# Mutating a minibinder against phosphatidylethanolamine-binding protein

The binder covers a surface of phosphatidylethanolamine-binding protein made mostly of loops, where prolines, tryptophans and other nonpolar side chains lie among charged ones. The binder has 65 residues and meets this surface with its second and third helices. Every structure and outcome described here is computed, and none has been measured.

Target sequence: MPLTLSSPAFHHNEEIPQKYTCEGTEVSPPLDVSNPPEGTKSFALIVDDPDAPDPKAPKMTWIHWVFYNLPVNVSTIPEKSAAAPAGSLPGLNSWKKIGYGGPCPPIGQHRYFHKLYALDILLPDLKNPGKEKLLDAMKGHILEEATLIGLYQKRKH

Starting binder: QESVDELYEELEDLIQRLENQKSPRAHEFVAMFRVVLEEGGELDPAERVDILEPFLDALVEFLEE

The two are predicted to dock like this:
Amino acid sequence: MPLTLSSPAFHHNEEIPQKYTCEGTEVSPPLDVSNPPEGTKSFALIVDDPDAPDPKAPKMTWIHWVFYNLPVNVSTIPEKSAAAPAGSLPGLNSWKKIGYGGPCPPIGQHRYFHKLYALDILLPDLKNPGKEKLLDAMKGHILEEATLIGLYQKRKH
Amino acid sequence: QESVDELYEELEDLIQRLENQKSPRAHEFVAMFRVVLEEGGELDPAERVDILEPFLDALVEFLEE
């Protein structure tokens, strides 16, 4: 069985409920981790949007959430997590802050990639790393990765 | 019909107004739209209009909220 990241709040390639976006309470969604490969010592998560600002003319990737060193015995990440789920360490999003920022696409429907990495080590404290610093530290240690894609488009006024 | 130069001026004015709000959401949009403005100078005039007008509309809509 492959490593799987899922959510009780939305299915893969389906809409993220407004609750988890800038048009709701903007809390983190609940996530479930299943089938970690043998040898997993920790998980990392990077949530980003490659469709910014407009999926018809994407120019940048916007980072919504970064955390790492999630304990291997964790299978459930509750909604409304703090900067990082219990037992894990946070990293920086594109707002230059730790923690989750919700979807708020300025134009069109964007894809929000929740990428989970199963690692064969515990990383040292990287002191709130951004996405690229975390990826660099994980190099050579990724056993498997899983992706959950949520969709969101702002309501018209 | 509005010229590309007029669109750039209007976009820059709206972006300045966003910067003056000093909120995290305004900062997010400014960061995204400045990339569009920096790259837009390499496009044909017609392509620039097609790319820039949706951004103008999005900025106006955000400022009205």
């Amino acid at each position: 069985m492959p490593l799987t990241l899922s959510s009780p709040a939305f299915h893969h390639n389906e809409e993220i409920p407004q609750k988890y976006t800038c048009e709701g309470t903007e809390v983190s969604p609940p996530l479930d981790v299943s089938n970690p490969p043998e040898g997993t010592k920790s998980f990392a998560l990077i949530v980003d949007d490659p469709d910014a600002p407009d999926p018809k003319a994407p120019k940048m990737t916007w980072i919504h959430w970064v955390f790492y060193n999630l304990p291997v015995n964790v299978s459930t990440i509750p909604e409304k997590s703090a900067a990082a789920p219990a037992g894990s360490l946070p990293g920086l999003n594109s707002w230059k802050k730790i923690g989750y920022g919700g979807p708020c696409p300025p134009i069109g429907q964007h894809r929000y990639f929740h990428k989970l990495y199963a690692l064969d080590i515990l990383l040292p404290d990287l002191k709130n790393p951004g996405k690229e610093k975390l990826l660099d530290a994980m190099k050579g240690h990724i056993l498997e990765e899983a992706t959950l894609i949520g969709l969101y488009q702002k309501r018209k006024h | 019909q509005e010229s590309v130069d007029e669109l750039y001026e209007e976009l820059e004015d709206l972006i300045q107004r966003l910067e003056n709000q000093k909120s995290p959401r305004a900062h997010e949009f400014v960061a995204m739209f400045r990339v569009v403005l920096e790259e837009g100078g390499e496009l044909d005039p017609a392509e620039r209009v097609d790319i820039l007008e949706p951004f103008l509309d999005a900025l106006v809509e955000f400022l009205e909220e």

Each step mutates the running best, initially the starting binder, and is compared with it. All mutations are in the binder, and target residues are identified as such.

## V35I + E39G

What follows from V35I + E39G in helix 2, where Val35 rests against the target's Met60 and Glu39 forms a salt bridge with its Lys59?

The result is a predicted loss, and the pair is dropped. The variant has no reliable placement on the target. Glycine removes a charge and tends to loosen helices, while isoleucine adds bulk, so either could be responsible.

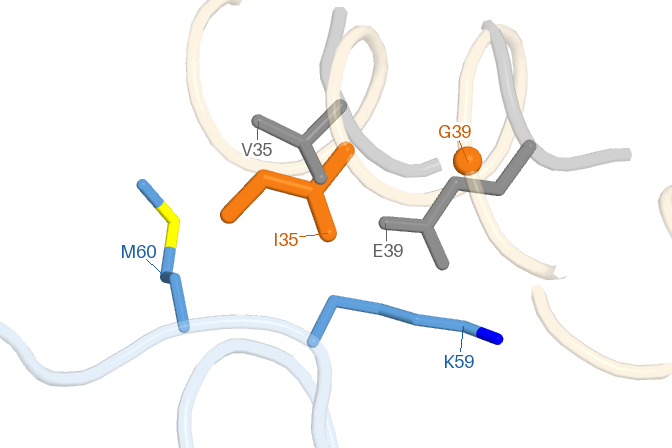
V35I + E39G overlaid on the earlier pose near target Lys59 and Met60, with old side chains gray, new ones orange and target residues blue. Each close-up shows one of several predicted models, with close polar atoms joined by dashes; a bond that most other predictions lack is treated as absent in the text.

## P24Q + R25K

Early in helix 2, Pro24 grazes the target's Trp95 and Lys97, while Arg25 pairs with its Glu26 and leans on its Cys104. How does P24Q + R25K fare?

The calculation disfavors it, leaving the starting binder in place. No dependable pose emerges. Lysine keeps the charge but lacks arginine's broad, flat tip, and glutamine gives up proline's rigidity; either might matter.

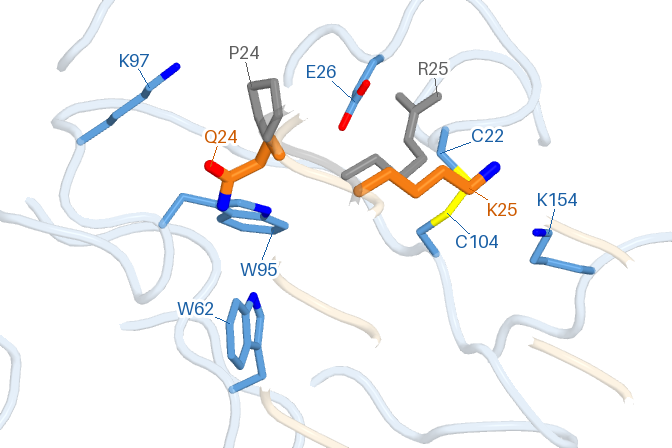
P24Q + R25K overlaid on the earlier pose, with target residues including Glu26, Trp95 and Cys104.

## V36P + P54L

What about V36P + P54L, given that Val36 in helix 2 touches the target's Pro53 and Pro54 in helix 3 just brushes its Ile107?

The modelled interaction gets weaker, so neither mutation stays. The binder's position becomes uncertain. Proline cannot donate a backbone hydrogen bond and may distort helix 2 here, though Leu54 could also contribute.

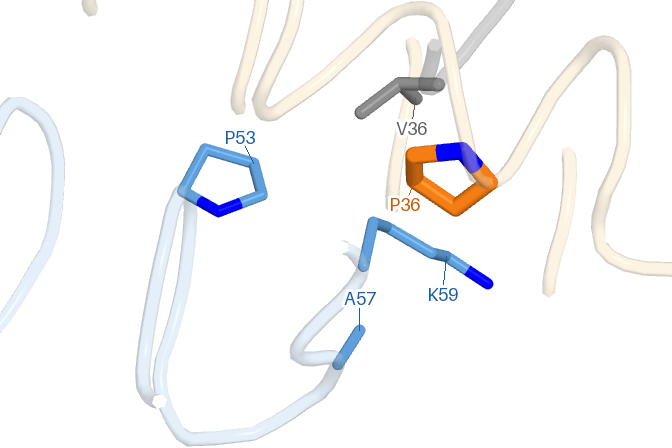
V36P overlaid on the earlier pose beside target Pro53, Ala57 and Lys59.

## F29Y + L43D

Phe29 in helix 2 lies against the target's Pro106, and the loop residue Leu43 has no lasting target contact. What does F29Y + L43D do?

It brings a predicted gain and becomes the running best. Tyr29 keeps the Pro106 contact and adds a hydrogen bond to the backbone of target Cys104, although binder residues Val35 and Ala58 lose their contacts. The new bond is a plausible cause, but Asp43, which stays clear of the target, could help indirectly.

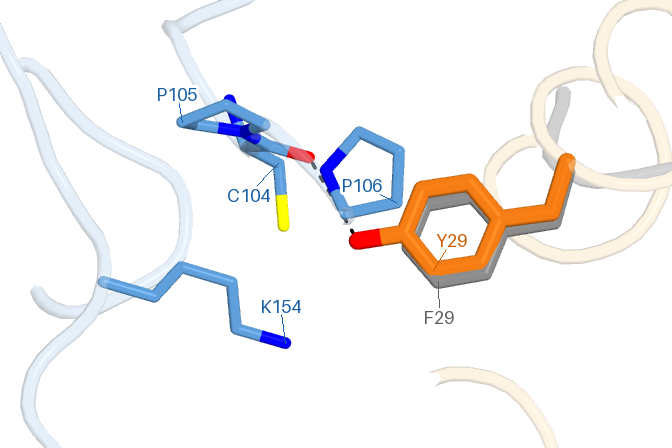
F29Y with target Cys104, Pro105, Pro106 and Lys154.

## R25W + M32W

How does helix 2 respond to R25W + M32W? Arg25 meets the target's Glu26 and Cys104, and Met32 nestles among its Ala52, Pro53, Met60, Trp62 and Pro106.

A large predicted loss rules the pair out. With no trustworthy pose to inspect, one can only infer that tryptophan crowds the snug site at 32, that losing the charge at 25 hurts, or both.

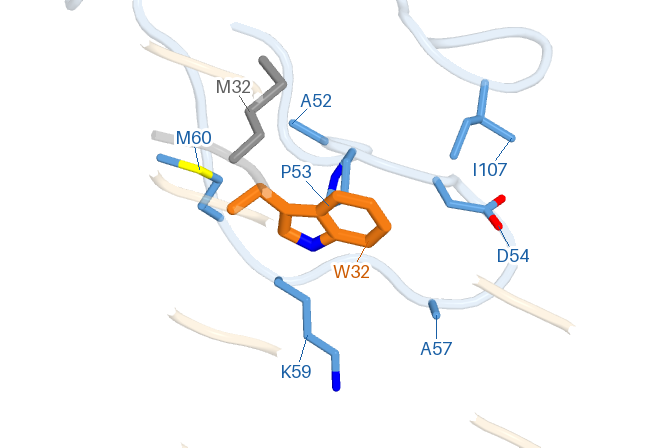
M32W overlaid on the earlier pose, with target residues including Ala52, Pro53 and Met60.

## H27Y

His27 in helix 2 touches the target's Trp95. What happens with H27Y?

The modelled interaction gets stronger, and this variant takes over as the running best. Tyr27 reaches both Trp62 and Trp95 of the target, and the binder's Ala58 regains contact with target Ile107. The larger aromatic side chain probably covers the tryptophans more fully.

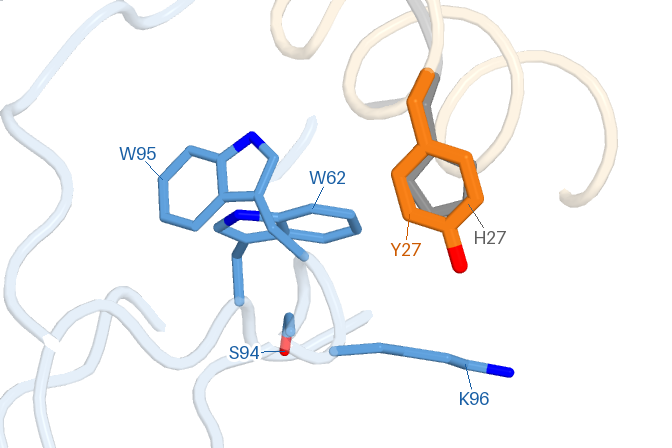
H27Y with target Trp62, Ser94, Trp95 and Lys96.

## E61D

Does E61D matter in helix 3, where Glu61 lies against the target's Lys156?

It is predicted to be harmless but no improvement, and is not kept. The shorter Asp61 makes no consistent target contact, suggesting that this peripheral touch adds little.

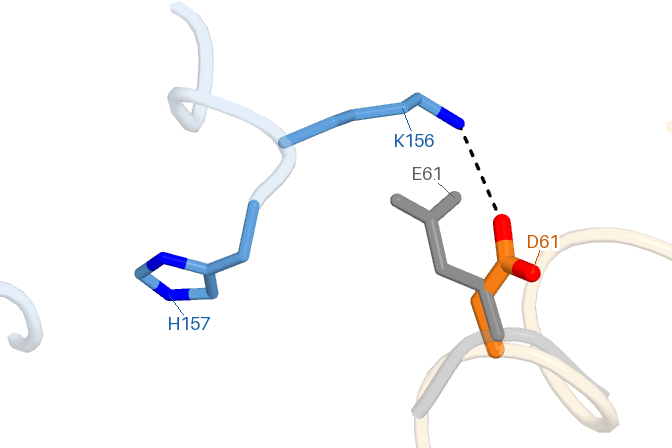
E61D near target Lys156 and His157.

## R25L + A58L

Arg25 now touches the target's Cys22 as well as Cys104 and Glu26, while Ala58 in helix 3 meets its Ile107. Where does R25L + A58L lead?

The calculation strongly disfavors the pair, which is discarded. The variant finds no convincing pose. Leu25 cannot form a salt bridge, and Leu58 may be too large for its space, but their effects cannot be separated.

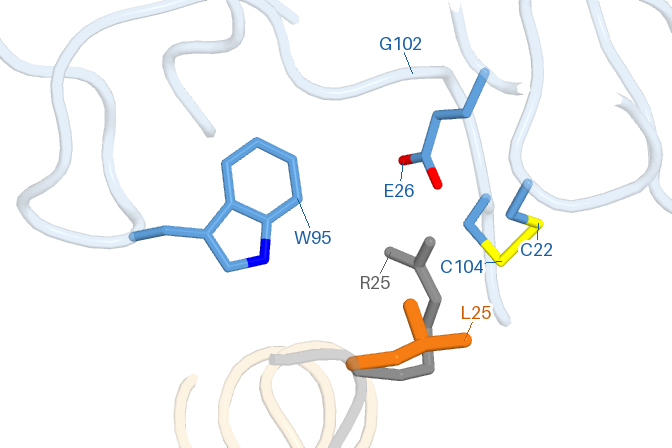
R25L overlaid on the earlier pose, with target residues including Cys22, Glu26 and Cys104.

## V36A + P54T

What comes of V36A + P54T, with Val36 resting on the target's Pro53 and the binder's Pro54 now on its Ile107?

A large predicted gain makes this the running best. Ala36 touches target Pro53 and Lys59, and Thr54 stays on Ile107. Elsewhere, the binder's Phe33 reaches Ile107, Val35 returns to Met60 and Glu42 forms a salt bridge with Lys59, while Phe55 leaves target Asp54. Small, helix-friendly alanine may let helix 2 settle closer, and removing proline may relax helix 3. Neither mutation is tested alone.

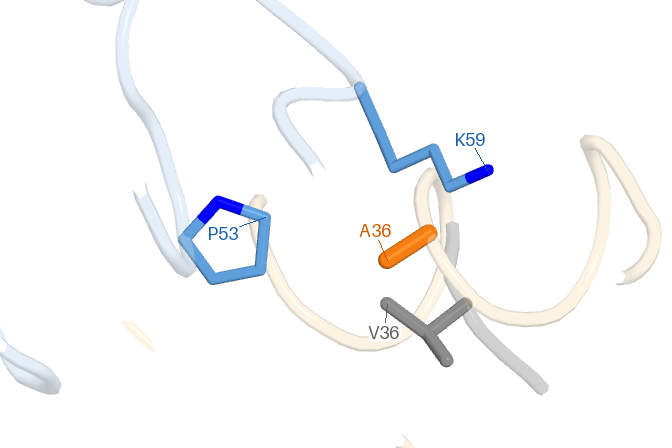
V36A with target Pro53 and Lys59.

## E39P + F55Y

Glu39, late in helix 2, leans on the target's Lys59, and Phe55 in helix 3 covers its Pro53 and Ile107. Does E39P + F55Y change anything?

The prediction hardly moves, so the running best stands. Tyr55 keeps both contacts, while Pro39 loses touch with the target and the binder's Glu42 loses its salt bridge. These links to Lys59 appear dispensable, unless tyrosine compensates.

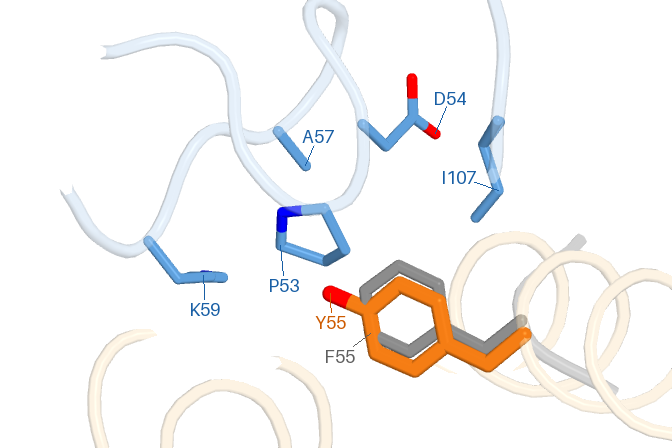
F55Y with target residues including Pro53 and Ile107.

## E28D + E61Q

What is the effect of E28D + E61Q, when Glu28 in helix 2 lies across the target's Trp62 and Trp95 and Glu61 only skims its Lys156?

The pair is predicted to be very harmful and is set aside. The binder shifts, with Asp28 near the target's Glu26 and Gln61 on its Ile107. New salt bridges form, but Tyr27 leaves both tryptophans. Aspartate's shorter chain and repulsion from Glu26 are likely causes, though Gln61 may share the blame.

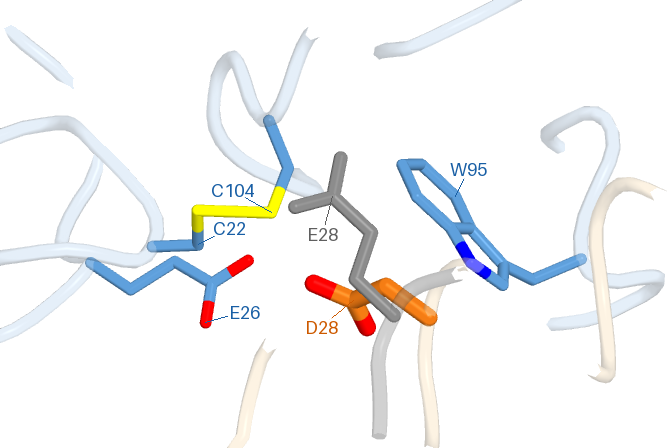
E28D with target Cys22, Glu26, Trp95 and Cys104, the old binder overlaid on the new pose.

## R25I

What does R25I do by itself to a position that contacts the target's Cys22, Cys104 and Glu26?

The modelled interaction gets much weaker, and Arg25 is retained. In a shifted pose, Ile25 touches target Cys22 and Glu23, Tyr27 comes off the tryptophans, and the binder's Glu28 approaches target Glu26. Arginine's salt bridge probably helps hold this end of the helix in register.

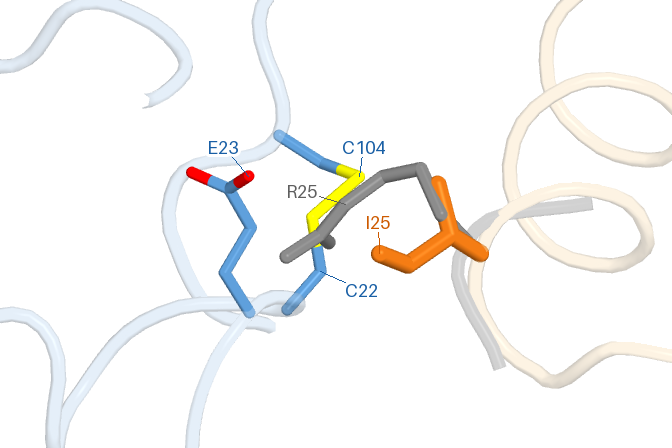
R25I with target Cys22, Glu23 and Cys104, the old binder overlaid on the new pose.

## E28D + A36M

Glu28 rests on the target's two tryptophans, and Ala36 on its Pro53 and Lys59. How does E28D + A36M turn out?

It gives a large predicted loss and is not adopted. The binder moves: Asp28 contacts target Trp95 but sits near the like-charged Glu26, Met36 touches target Pro53 and Met60, and Arg25 swaps Glu26 for Glu23. The recurring repulsion casts suspicion on Asp28, although methionine's bulk could contribute.

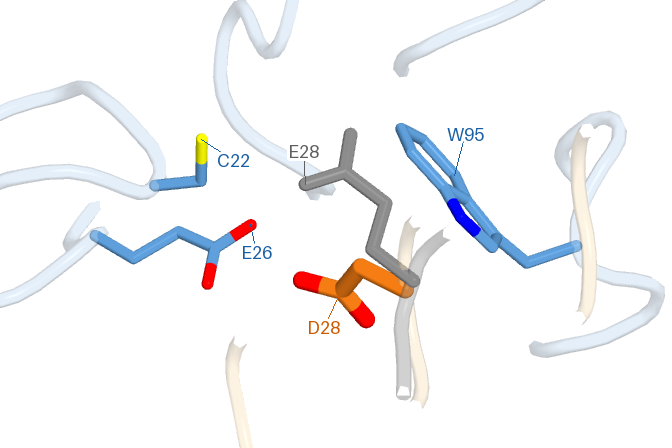
E28D with target Cys22, Glu26 and Trp95, the old binder overlaid on the new pose.

## P24K

The backbone of Pro24 now hydrogen-bonds to the target's Trp95. What does P24K bring?

It is strongly disfavored by the calculation, so proline stays. Lys24 pairs with target Glu26, Arg25 turns to target Glu23, and the repositioned binder loses Tyr27's tryptophan contacts. Lysine may compete for arginine's partner, and proline's rigidity may be missed.

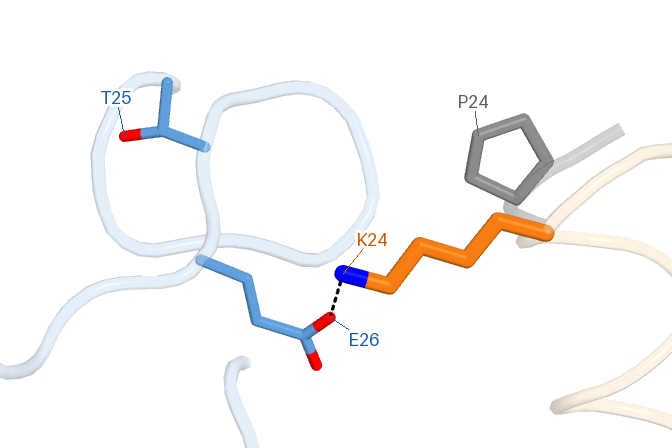
P24K with target Thr25 and Glu26, the old binder overlaid on the new pose.

## M32I

Met32 sits among the target's Ala52, Pro53, Trp62 and Pro106. How does M32I compare?

The modelled interaction is essentially unchanged, and methionine is kept. Ile32 trades target Pro106 for Met60 while holding the other contacts, so a similarly sized nonpolar side chain seems to serve equally well.

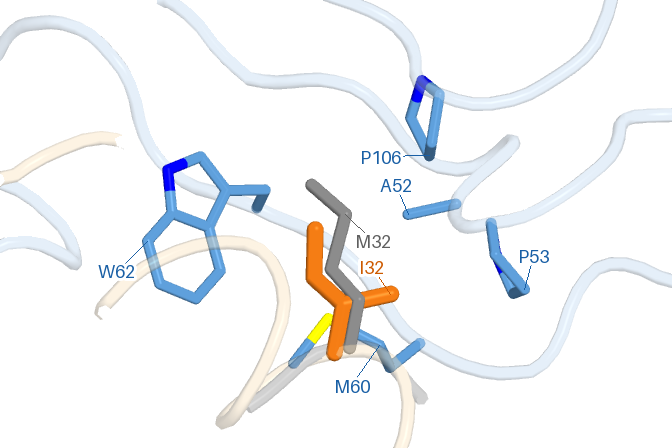
M32I with target Ala52, Pro53, Met60, Trp62 and Pro106.

## R25I + A31V

What happens with R25I + A31V in helix 2, where Arg25 meets the target's Cys22, Glu26 and Cys104, and Ala31 its Trp62?

The pair is predicted to be roughly neutral and does not replace the running best. The pose shifts much as with R25I alone, Ile25 touching target Cys22 and Glu23, but Val31 reaches both tryptophans. Valine thus offsets the large predicted loss, perhaps by covering the surface that Tyr27 vacates. It is not tested alongside Arg25.

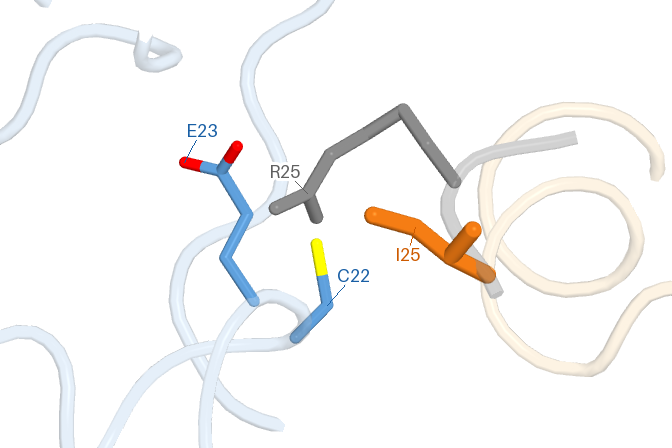
R25I with target Cys22 and Glu23, the old binder overlaid on the new pose.

## The overall best and what the target wants

The overall best arises at the V36A + P54T step and carries H27Y + F29Y + V36A + L43D + P54T. Its interface is confidently modelled and represents a large predicted gain over the start.

Final binder: QESVDELYEELEDLIQRLENQKSPRAYEYVAMFRVALEEGGEDDPAERVDILETFLDALVEFLEE

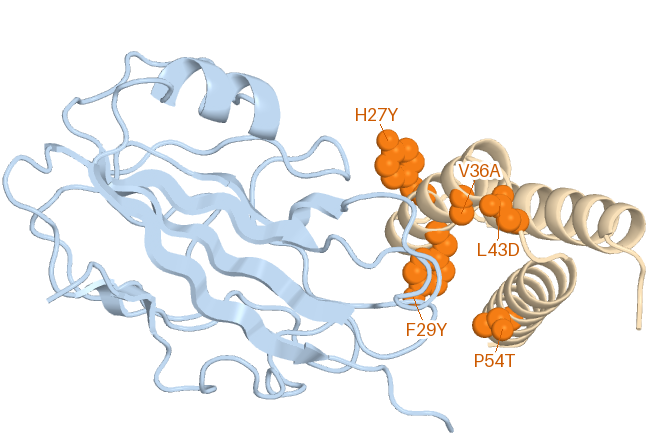
The final complex, with the target pale blue, the binder pale orange and side chains that differ from the start as orange spheres.

The predictions favor an interface carried by helix 2. The target's Trp62 and Trp95 are covered by Tyr27, Ala31 and the long side chain of Glu28. Pro24 and Arg25 appear to set the register, with arginine pairing with target Glu26, although Val31 can make up for its absence. Tyr29 combines packing on target Pro106 with hydrogen bonds to the target's Cys104 backbone and Lys154.

Around the target's Pro53 and Ile107, the favored design has a medium nonpolar residue at 32, aromatic rings at 33 and 55, alanine at 36 and 58, and threonine at 54. Positions 39 and 61 look more forgiving.

The calculations argue against lysine at 24 and against removing Arg25 without compensation. With less certainty, since these mutations come only in pairs, they also disfavor aspartate at 28, tryptophan at 32, proline or methionine at 36, and leucine at 58.